Reshaping a nanobody against a DUF2442 domain-containing protein from Sulfuricurvum sp.

The target, possibly a single domain of this protein: MILEVTHATYLDGYNLKLVFNHTIERVVDLSHELDGEIFVPLHDMDYFKSFFIDCGTISWKNGADIAPEYLFFISQKVGEKVSEDEVEMENKVSGLYSLGNVG

The starting binder, a nanobody of 118 residues: QVQLVESGGGLVQPGGSLRLSCVDSRSSIHKGIVNWYRQAPGKERELVAALSSGGITKYADSVKGRFTISRDNAKNTVYLQMRDLKPEDTAVYYCNLMGISRKQDSPWGQGTQVTVSS

The site combines a hydrophobic patch with acidic loops. The target's helical residues Tyr70, Phe73, Ile74 and Tyr97 offer aromatic and aliphatic surface, while its loops carry Glu33, Asp35 and Asp65. The nanobody's first two binding loops, CDR1 and CDR2, gather around target Tyr70 and Phe73. The third, CDR3, runs along target Asp65 to Tyr70 and reaches target Phe39.

All structures and outcomes here are model predictions, and none comes from an experiment. Numbering runs sequentially along each chain and follows no antibody scheme. Each round makes several swaps at once in the working design, the best binder so far, so explanations for individual swaps are inferences.

Q: Round 1 makes I33T in CDR1 and G99E in CDR3. Binder Ile33 rests against target Tyr70 and Phe73, and binder Gly99 grazes that tyrosine. What is the effect on affinity?

A: Predicted affinity falls sharply, and the starting binder remains the working design. The variant has no reliable placement on the target. A smaller, polar threonine and a charged glutamate may both be poor company for aromatic rings.

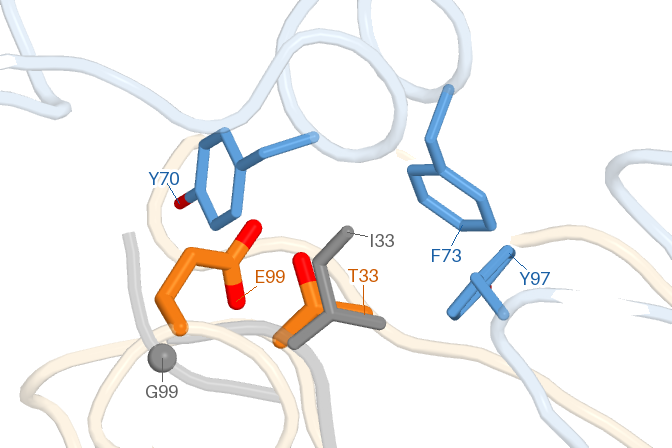
I33T and G99E laid onto the earlier pose, with old side chains gray, new ones orange, and target Tyr70, Phe73 and Tyr97 blue. Dashes in these pictures mark polar contacts in a single prediction; the discussion ignores those that don't recur across predictions.

Q: Round 2 combines I33L, on that aromatic pair, with I56F and K58L in CDR2. Binder Ile56 touches target Ile74. Binder Lys58 lies against target Phe73, hydrogen-bonds to its backbone and forms a salt bridge with target Glu90. Stronger binder, weaker binder or no change?

A: A weaker binder is predicted, and the swaps are dropped. Its pose is uncertain, but leucine cannot make lysine's polar contacts, and the other swaps may alter the fit despite staying hydrophobic.

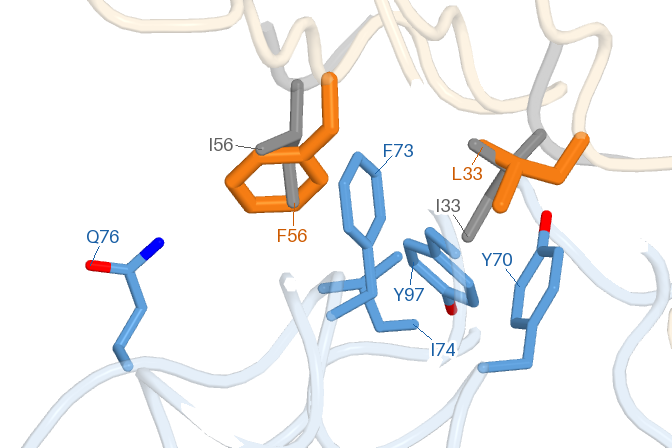
I33L and I56F beside target Tyr70, Phe73 and Ile74.

Q: Round 3 tries G32L, G54R and I100L. Binder Gly32 brushes target Tyr70, and the backbone of binder Gly54 bonds to target Glu33. Binder Ile100 nestles among target Glu33, Phe39, Ile66 and Tyr70, pairing backbones with target Ala67. Does the variant bind more tightly than the working design?

A: No, far less tightly in the prediction, so it is set aside. No dependable pose emerges. Bulky replacements for glycine could crowd the interface or bend the loops.

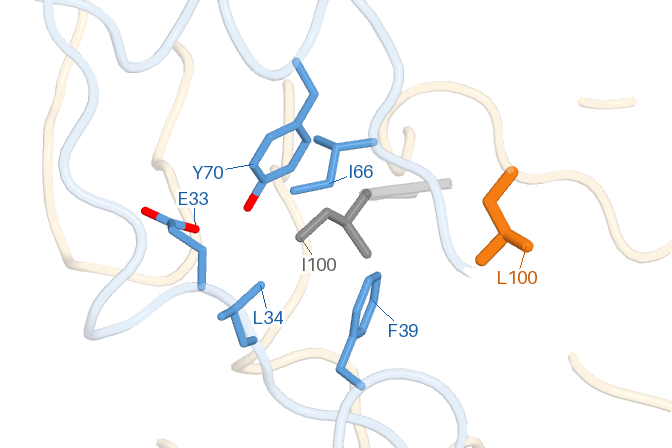
I100L overlaid on the earlier pose, among target Phe39, Ile66 and Tyr70.

Q: Round 4 brings N35Y, I56V and R102L. Binder Asn35 skims target Tyr97, and binder Ile56 meets target Ile74. Binder Arg102 lies along target Ala67 and Pro68 and bonds to the backbone of target Cys55. Do the swaps undermine the working design?

A: Yes, predicted binding suffers badly, and none is kept. The new contacts are unclear, though losing arginine's hydrogen bond is one plausible cost.

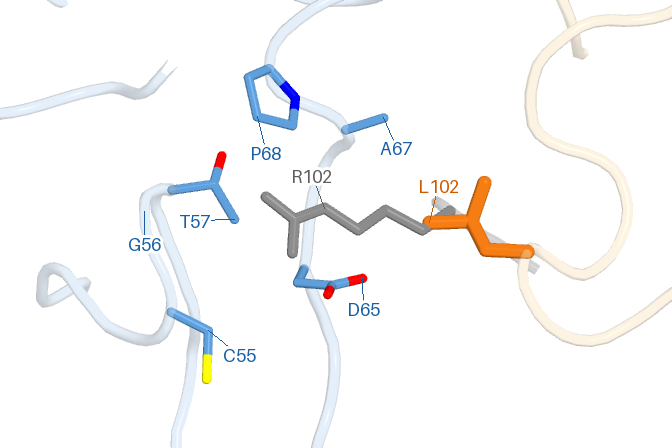
R102L on the earlier pose, near target Cys55, Ala67 and Pro68.

Q: Round 5 makes I33V, K58M and I100W. Binder Ile33 and Lys58 share target Phe73, while binder Ile100 sits against target Phe39, Ile66 and Tyr70. Would this be a step backward?

A: Yes, modelled binding worsens greatly, and the working design stands. The variant finds no convincing pose. Tryptophan may be too large for isoleucine's space, and methionine cannot donate lysine's hydrogen bond.

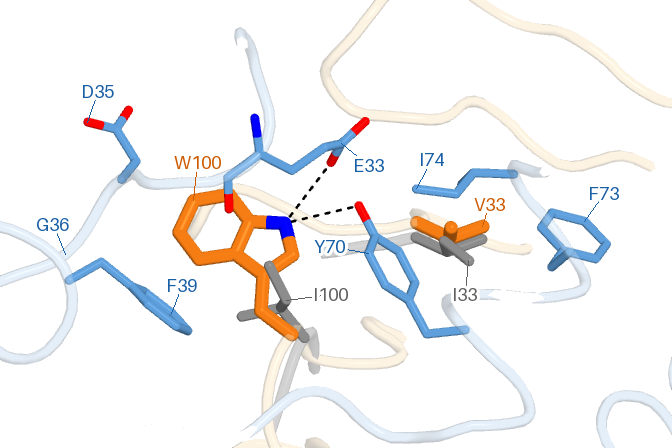
I100W and I33V with target Phe39, Tyr70 and Phe73.

Q: Round 6 tries H30Y, I33V and I100L. Binder His30 hydrogen-bonds to target Asp35, and both isoleucines contact target Tyr70. Is binding preserved, improved or reduced?

A: Reduced, by prediction, so the swaps are discarded. The pose is again unresolved. Even conservative changes to the isoleucines may disturb packing, although the histidine swap could also be responsible.

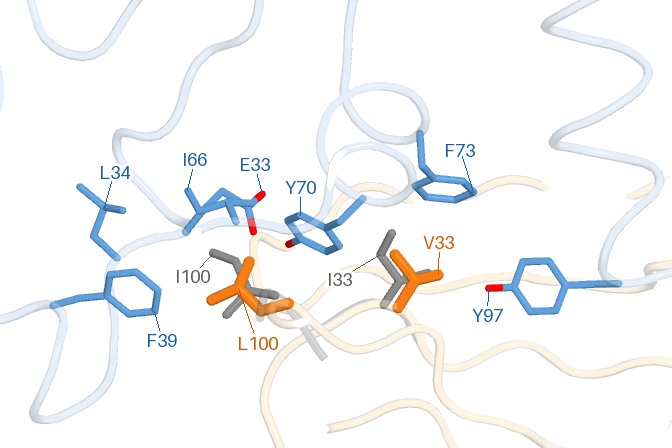
I100L and I33V near target Phe39, Ile66, Tyr70 and Phe73.

Q: Round 7 makes V34N in CDR1 with G99P and S106N in CDR3. Binder Val34 and Ser106 have no steady contact with the target, and binder Gly99 grazes target Tyr70. What happens to affinity?

A: Predicted affinity increases, and all three swaps enter the working design. Binder Pro99 lightly touches target Ala67 and Tyr70, and binder Asn106 just reaches target Asn101. Hydrogen bonds appear between binder Ser53's backbone and target Tyr70, and between binder Lys103 and target Gly63's backbone. Meanwhile, binder Ser53 loses a bond to target Glu33, binder Ile100 stops packing on that glutamate, and binder Ser101 loses its bond to target Asp65's backbone. These trades do not clearly explain the gain. Proline may stiffen CDR3 in a useful shape.

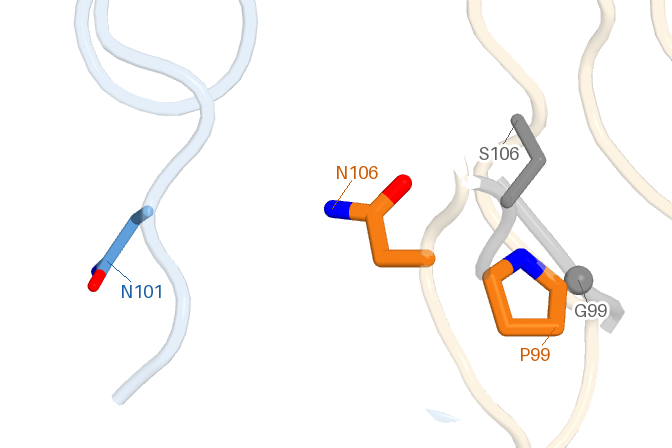
G99P and S106N, shown with target Asn101.

Q: Round 8 puts H30L and G32K into CDR1. Binder His30 leans on and bonds to target Asp35, and binder Gly32 brushes target Tyr70. Which bin fits: stronger, weaker or unchanged?

A: Much weaker, as computed, and neither swap stays. There is no trustworthy pose. Leucine gives up a polar contact, and lysine may not fit where glycine sits.

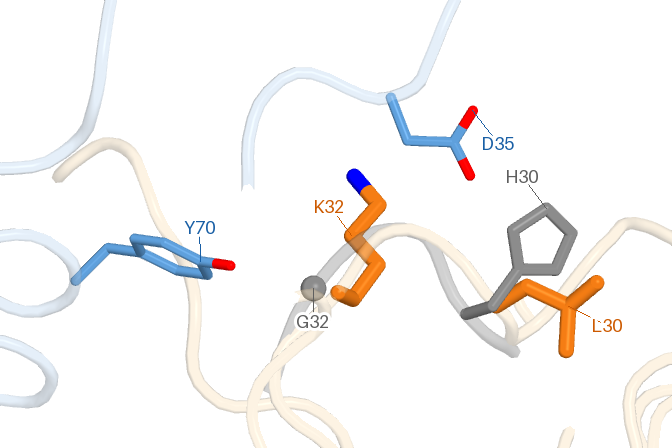
H30L and G32K laid onto the earlier pose beside target Asp35 and Tyr70.

Q: Round 9 makes K31D and I33R. Binder Lys31 just reaches target Asp35, and binder Ile33 covers target Tyr70 and Phe73. Does this variant hold the target more tightly?

A: No, it is expected to hold far less tightly, and it is dropped. Its placement is uncertain. Aspartate may repel target Asp35, while arginine would bring charge onto the aromatic patch.

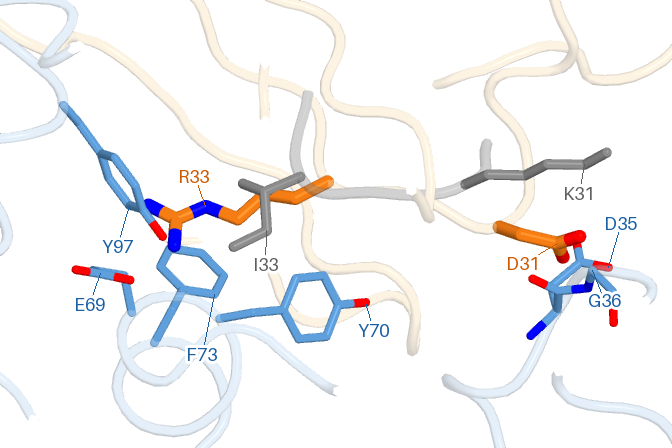
I33R and K31D on the earlier pose, with target Asp35, Tyr70 and Phe73.

Q: Round 10 tries K31L, S53A and Q104G. Binder Lys31 skims target Asp35, and binder Gln104 has no steady partner. Binder Ser53 bonds through its backbone to target Glu33 and Tyr70, and through its hydroxyl to that tyrosine. Does this undermine what the working design does well?

A: No, it builds on it: predicted binding improves, and the three swaps carry forward. Binder Ala53 keeps the backbone bonds, suggesting that the hydroxyl is dispensable. Binder Leu31 brushes target Asp35 and Gly36, while binder Gly104 makes no lasting contact. The backbone of binder Arg102 gains a bond to target Asp65, and binder His30 loses its bond to target Asp35. No single swap can take the credit.

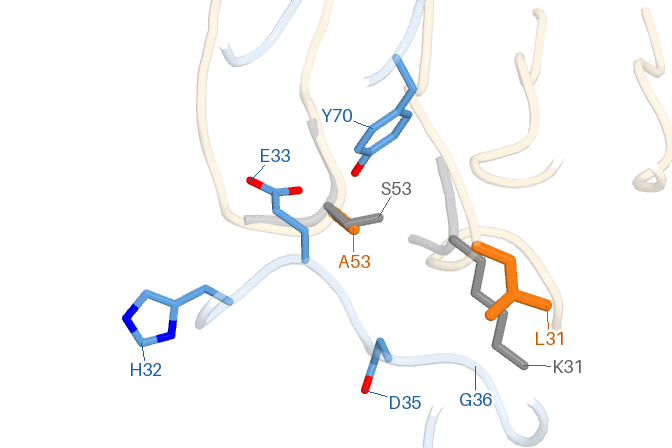
S53A and K31L near target Glu33, Asp35, Gly36 and Tyr70.

Q: Round 11 changes CDR3 with P99Y, S101Y and N106D. Binder Pro99 grazes target Ala67 and Tyr70, binder Ser101 now bonds to target Asp65, and binder Asn106 has no steady contact. Is this a step backward?

A: Yes, a long step back in predicted binding, and the swaps are rejected. Binder Tyr99 keeps proline's faint contacts, but binder Tyr101 only skims target Phe39 and Asp65 to Ala67, without serine's bond. Binder Ser52 and Arg102 lose their packing on target Phe73 and Ala67 respectively, and binder Lys103 lets go of target Gly63. The large rings may shift how the binder sits.

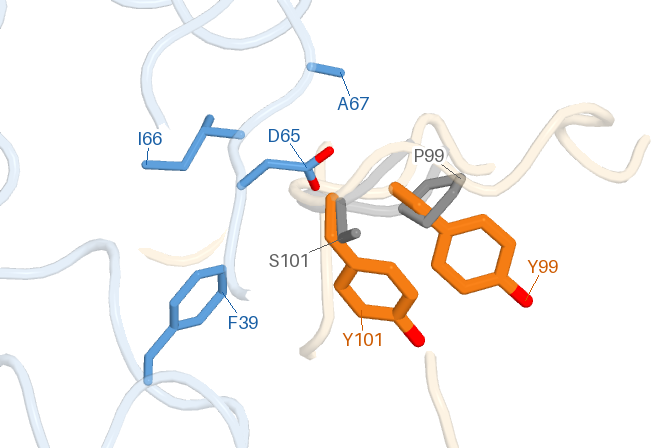
S101Y and P99Y with target Phe39, Asp65, Ile66 and Ala67.

Q: Round 12 makes A53L, P99L and R102M. Binder Ala53 makes backbone bonds to target Glu33 and Tyr70, and binder Pro99 brushes target Ala67 and Tyr70. Binder Arg102 bonds to target Cys55 and Asp65 while lying over target Ala67 and Pro68. Is binding preserved, improved or reduced?

A: Computed binding is reduced, leaving the working design unchanged. Binder Leu53 adds packing on target Tyr70, and binder Leu99 keeps the light contacts. Binder Met102 packs broadly but loses the bond to target Cys55. Binder Lys103 gains a salt bridge to target Asp65, while binder His30 and Trp108 lose packing on target Asp35 and Gly100 respectively. Losing arginine's bond or proline's rigidity may outweigh the gains.

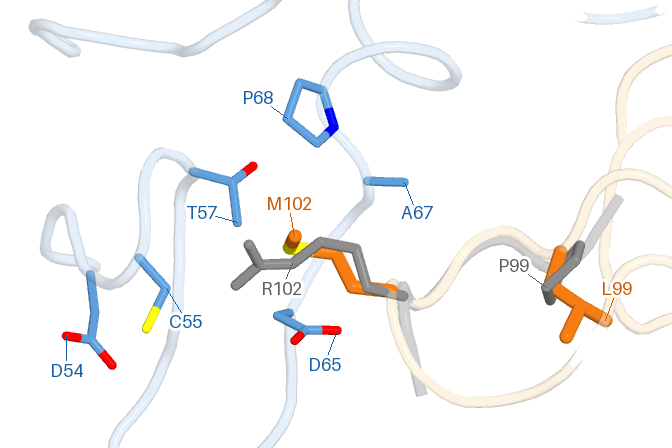
R102M and P99L beside target Cys55, Thr57, Asp65, Ala67 and Pro68.

Q: Round 13 brings L31I, S52I and I100P. Binder Leu31 skims target Asp35 and Gly36. Binder Ser52 bonds to target Glu33 and touches target Phe73. Binder Ile100 packs by target Phe39 and pairs backbones with target Ala67. How does affinity respond?

A: Predicted affinity drops steeply, and nothing is kept. No reliable pose results. Proline lacks a backbone NH, which could break the pairing, and isoleucine lacks serine's hydroxyl.

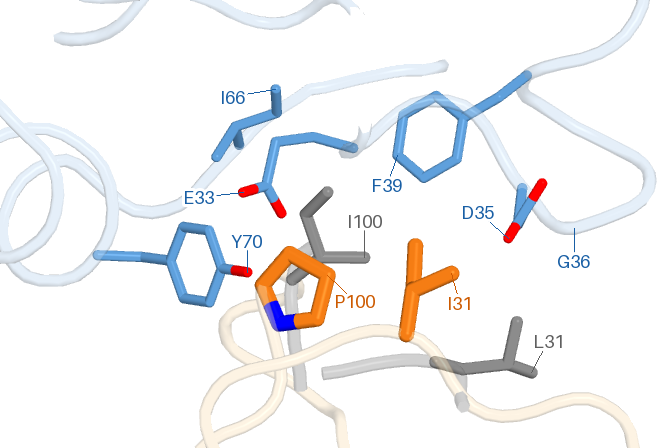
I100P and L31I with target Asp35, Phe39, Ile66 and Tyr70.

Q: Round 14 tries H30N, N35D and K58R. Binder His30 rests on target Asp35, binder Asn35 grazes target Tyr97, and binder Lys58 packs against target Phe73 and bonds to its backbone. Stronger, weaker or no change?

A: A far weaker binder is predicted, so the swaps go. Binder Asn30 and Asp35 touch the same partners only faintly, and binder Arg58 keeps the packing without the bond. That lost bond, or a new charge beside an aromatic ring, may contribute.

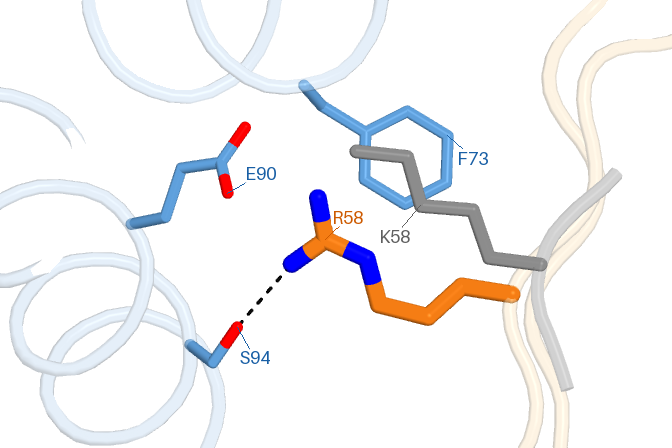
K58R near target Phe73, Glu90 and Ser94.

Q: Round 15 makes G54S, I56R and I100L. Binder Gly54's backbone bonds to target Glu33, binder Ile56 meets target Ile74, and binder Ile100 contacts target Phe39, Ile66, Ala67 and Tyr70. Does the variant bind more tightly?

A: No, much less tightly as modelled, and it is not adopted. Binder Leu100 retains isoleucine's contacts, binder Ser54 bonds to target Glu33, and binder Arg56 both touches target Ile74 and bonds to its backbone. Binder Leu31 also settles onto target Asp35. However, binder Ser52 and Ala53 lose their hydrogen bonds to the target, which points to a disturbed CDR2.

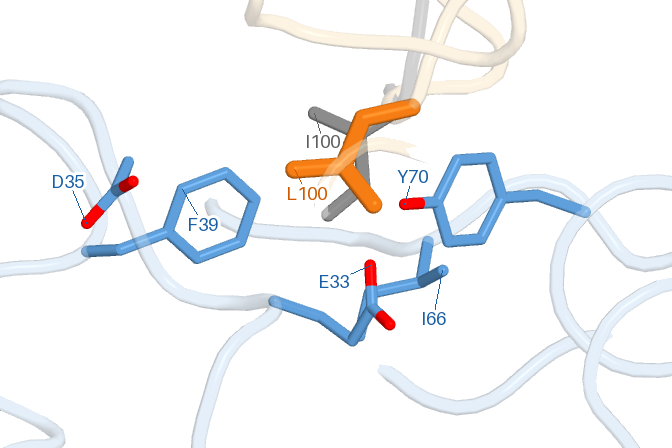
I100L among target Phe39, Ile66 and Tyr70.

Q: Round 16 combines L31V, S52I and G54L. Binder Leu31 brushes target Asp35 and Gly36. Binder Ser52 and Gly54 both bond to target Glu33, and the serine also meets target Phe73. Do the swaps undermine the working design?

A: Yes, severely in the prediction, and they are dropped. The binder cannot be placed with confidence. This CDR2 turn may need small residues at positions 52 and 54.

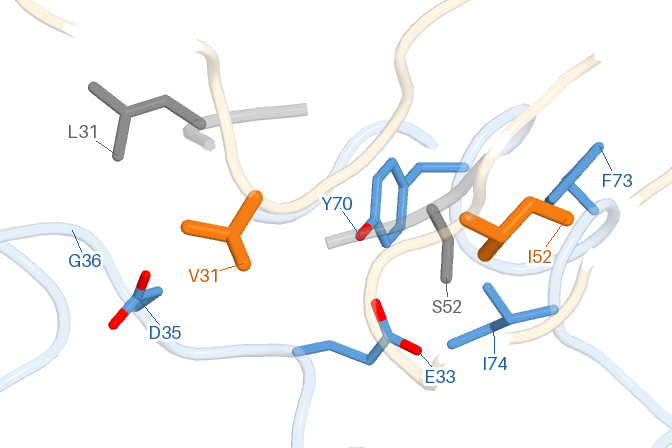
S52I and L31V overlaid on the earlier pose, with target Glu33, Asp35 and Phe73.

Q: Round 17 makes H30L, I56M and I100Y. Binder His30 lies against target Asp35, binder Ile56 against target Ile74, and binder Ile100 against target Phe39, Ile66 and Tyr70. Would this set the binder back?

A: Yes, expected binding is far worse, and the working design stands. The pose is unresolved, but tyrosine, like tryptophan, may overfill the space at binder position 100.

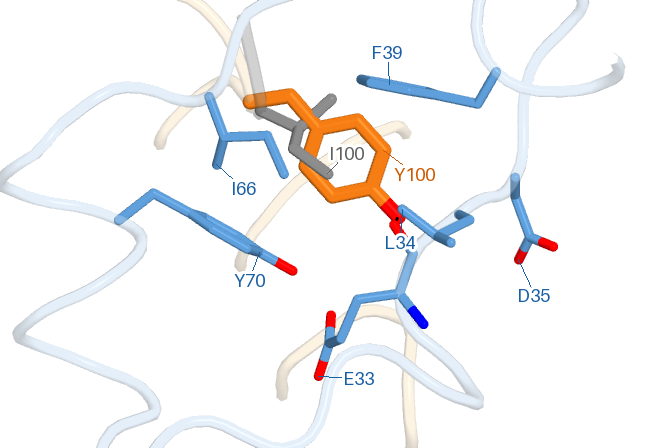
I100Y beside target Glu33, Phe39, Ile66 and Tyr70.

Q: Round 18 tries A53I and M98L. Binder Ala53 holds target Glu33 and Tyr70 through its backbone, and binder Met98, in CDR3, lies on target Glu69 and Tyr97. Is binding preserved, improved or reduced?

A: Improved, by prediction, and both swaps join the working design. Binder Ile53 keeps the backbone bonds and adds packing against both partners. Binder Leu98 retains target Tyr97 but leaves target Glu69, and binder His30 stops packing on target Asp35. The added packing may help, though neither swap is tested alone, and leucine at position 53 also adds packing in the losing variant of round 12.

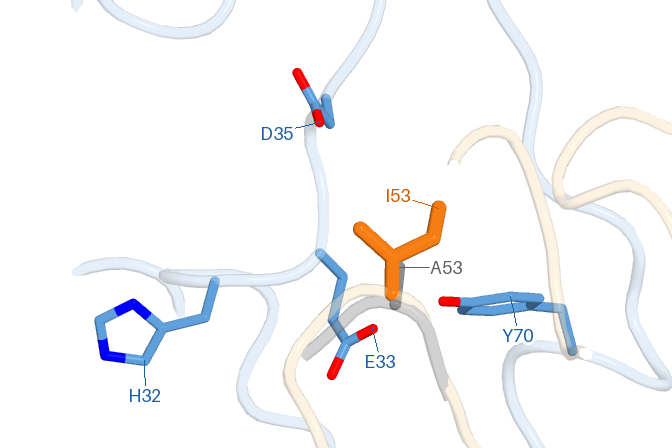
A53I with target His32, Glu33, Asp35 and Tyr70.

Q: Round 19 makes I33V, S52D and I53V. Binder Ile33 covers target Tyr70 and Phe73, binder Ser52 bonds to target Glu33 and touches target Phe73, and binder Ile53 holds target Glu33 and Tyr70. What is the effect on affinity?

A: Predicted affinity decreases greatly, and the swaps are discarded. No dependable pose remains. Aspartate probably repels target Glu33, and the shorter valines may loosen the packing.

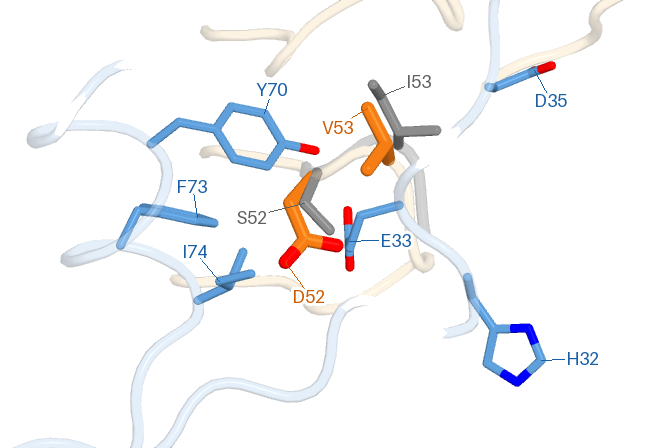
S52D and I53V laid onto the earlier pose, near target Glu33, Tyr70 and Phe73.

The best design comes from round 18. It carries K31L, V34N, S53I, M98L, G99P, Q104G and S106N, has a confidently modelled interface, and is predicted to bind far better than the starting nanobody.

Its sequence: QVQLVESGGGLVQPGGSLRLSCVDSRSSIHLGINNWYRQAPGKERELVAALSIGGITKYADSVKGRFTISRDNAKNTVYLQMRDLKPEDTAVYYCNLLPISRKGDNPWGQGTQVTVSS

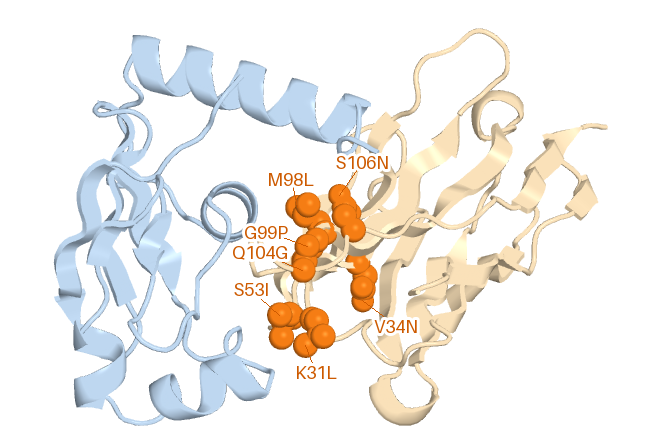
The whole final complex, with the target pale blue, the binder pale orange and side chains that differ from the start as orange spheres.

The predictions favor closely fitted aliphatic side chains on this target's hydrophobic patch. Binder Ile33 covers target Tyr70 and Phe73, binder Ile56 meets target Phe73 and Ile74, and binder Ile100 fits against target Phe39, Ile66 and Tyr70. Every variant replacing one of these fares worse, although always alongside other swaps. Binder Leu98 and the framework residues Tyr37 and Leu47 gather around target Tyr97.

Around that core, the predictions favor keeping hydrogen bonds, many involving backbone. In CDR2, that means small Ser52 and Gly54 beside target Glu33, Ile53 packing between them, and Lys58 reaching the backbone of target Phe73. In CDR3, it means Pro99 and a polar run of Ser101, Arg102 and Lys103, which engages target Asp65 and the backbones of target Asp54, Cys55 and Gly63.

The predictions argue against bulk at binder positions 32, 52 and 54, aromatic rings at 99 to 101, proline at 100, charge at 33, and acidic side chains facing the target's acidic loops. They favor changes at lightly engaged positions, or ones that add packing while leaving the backbone bonds intact.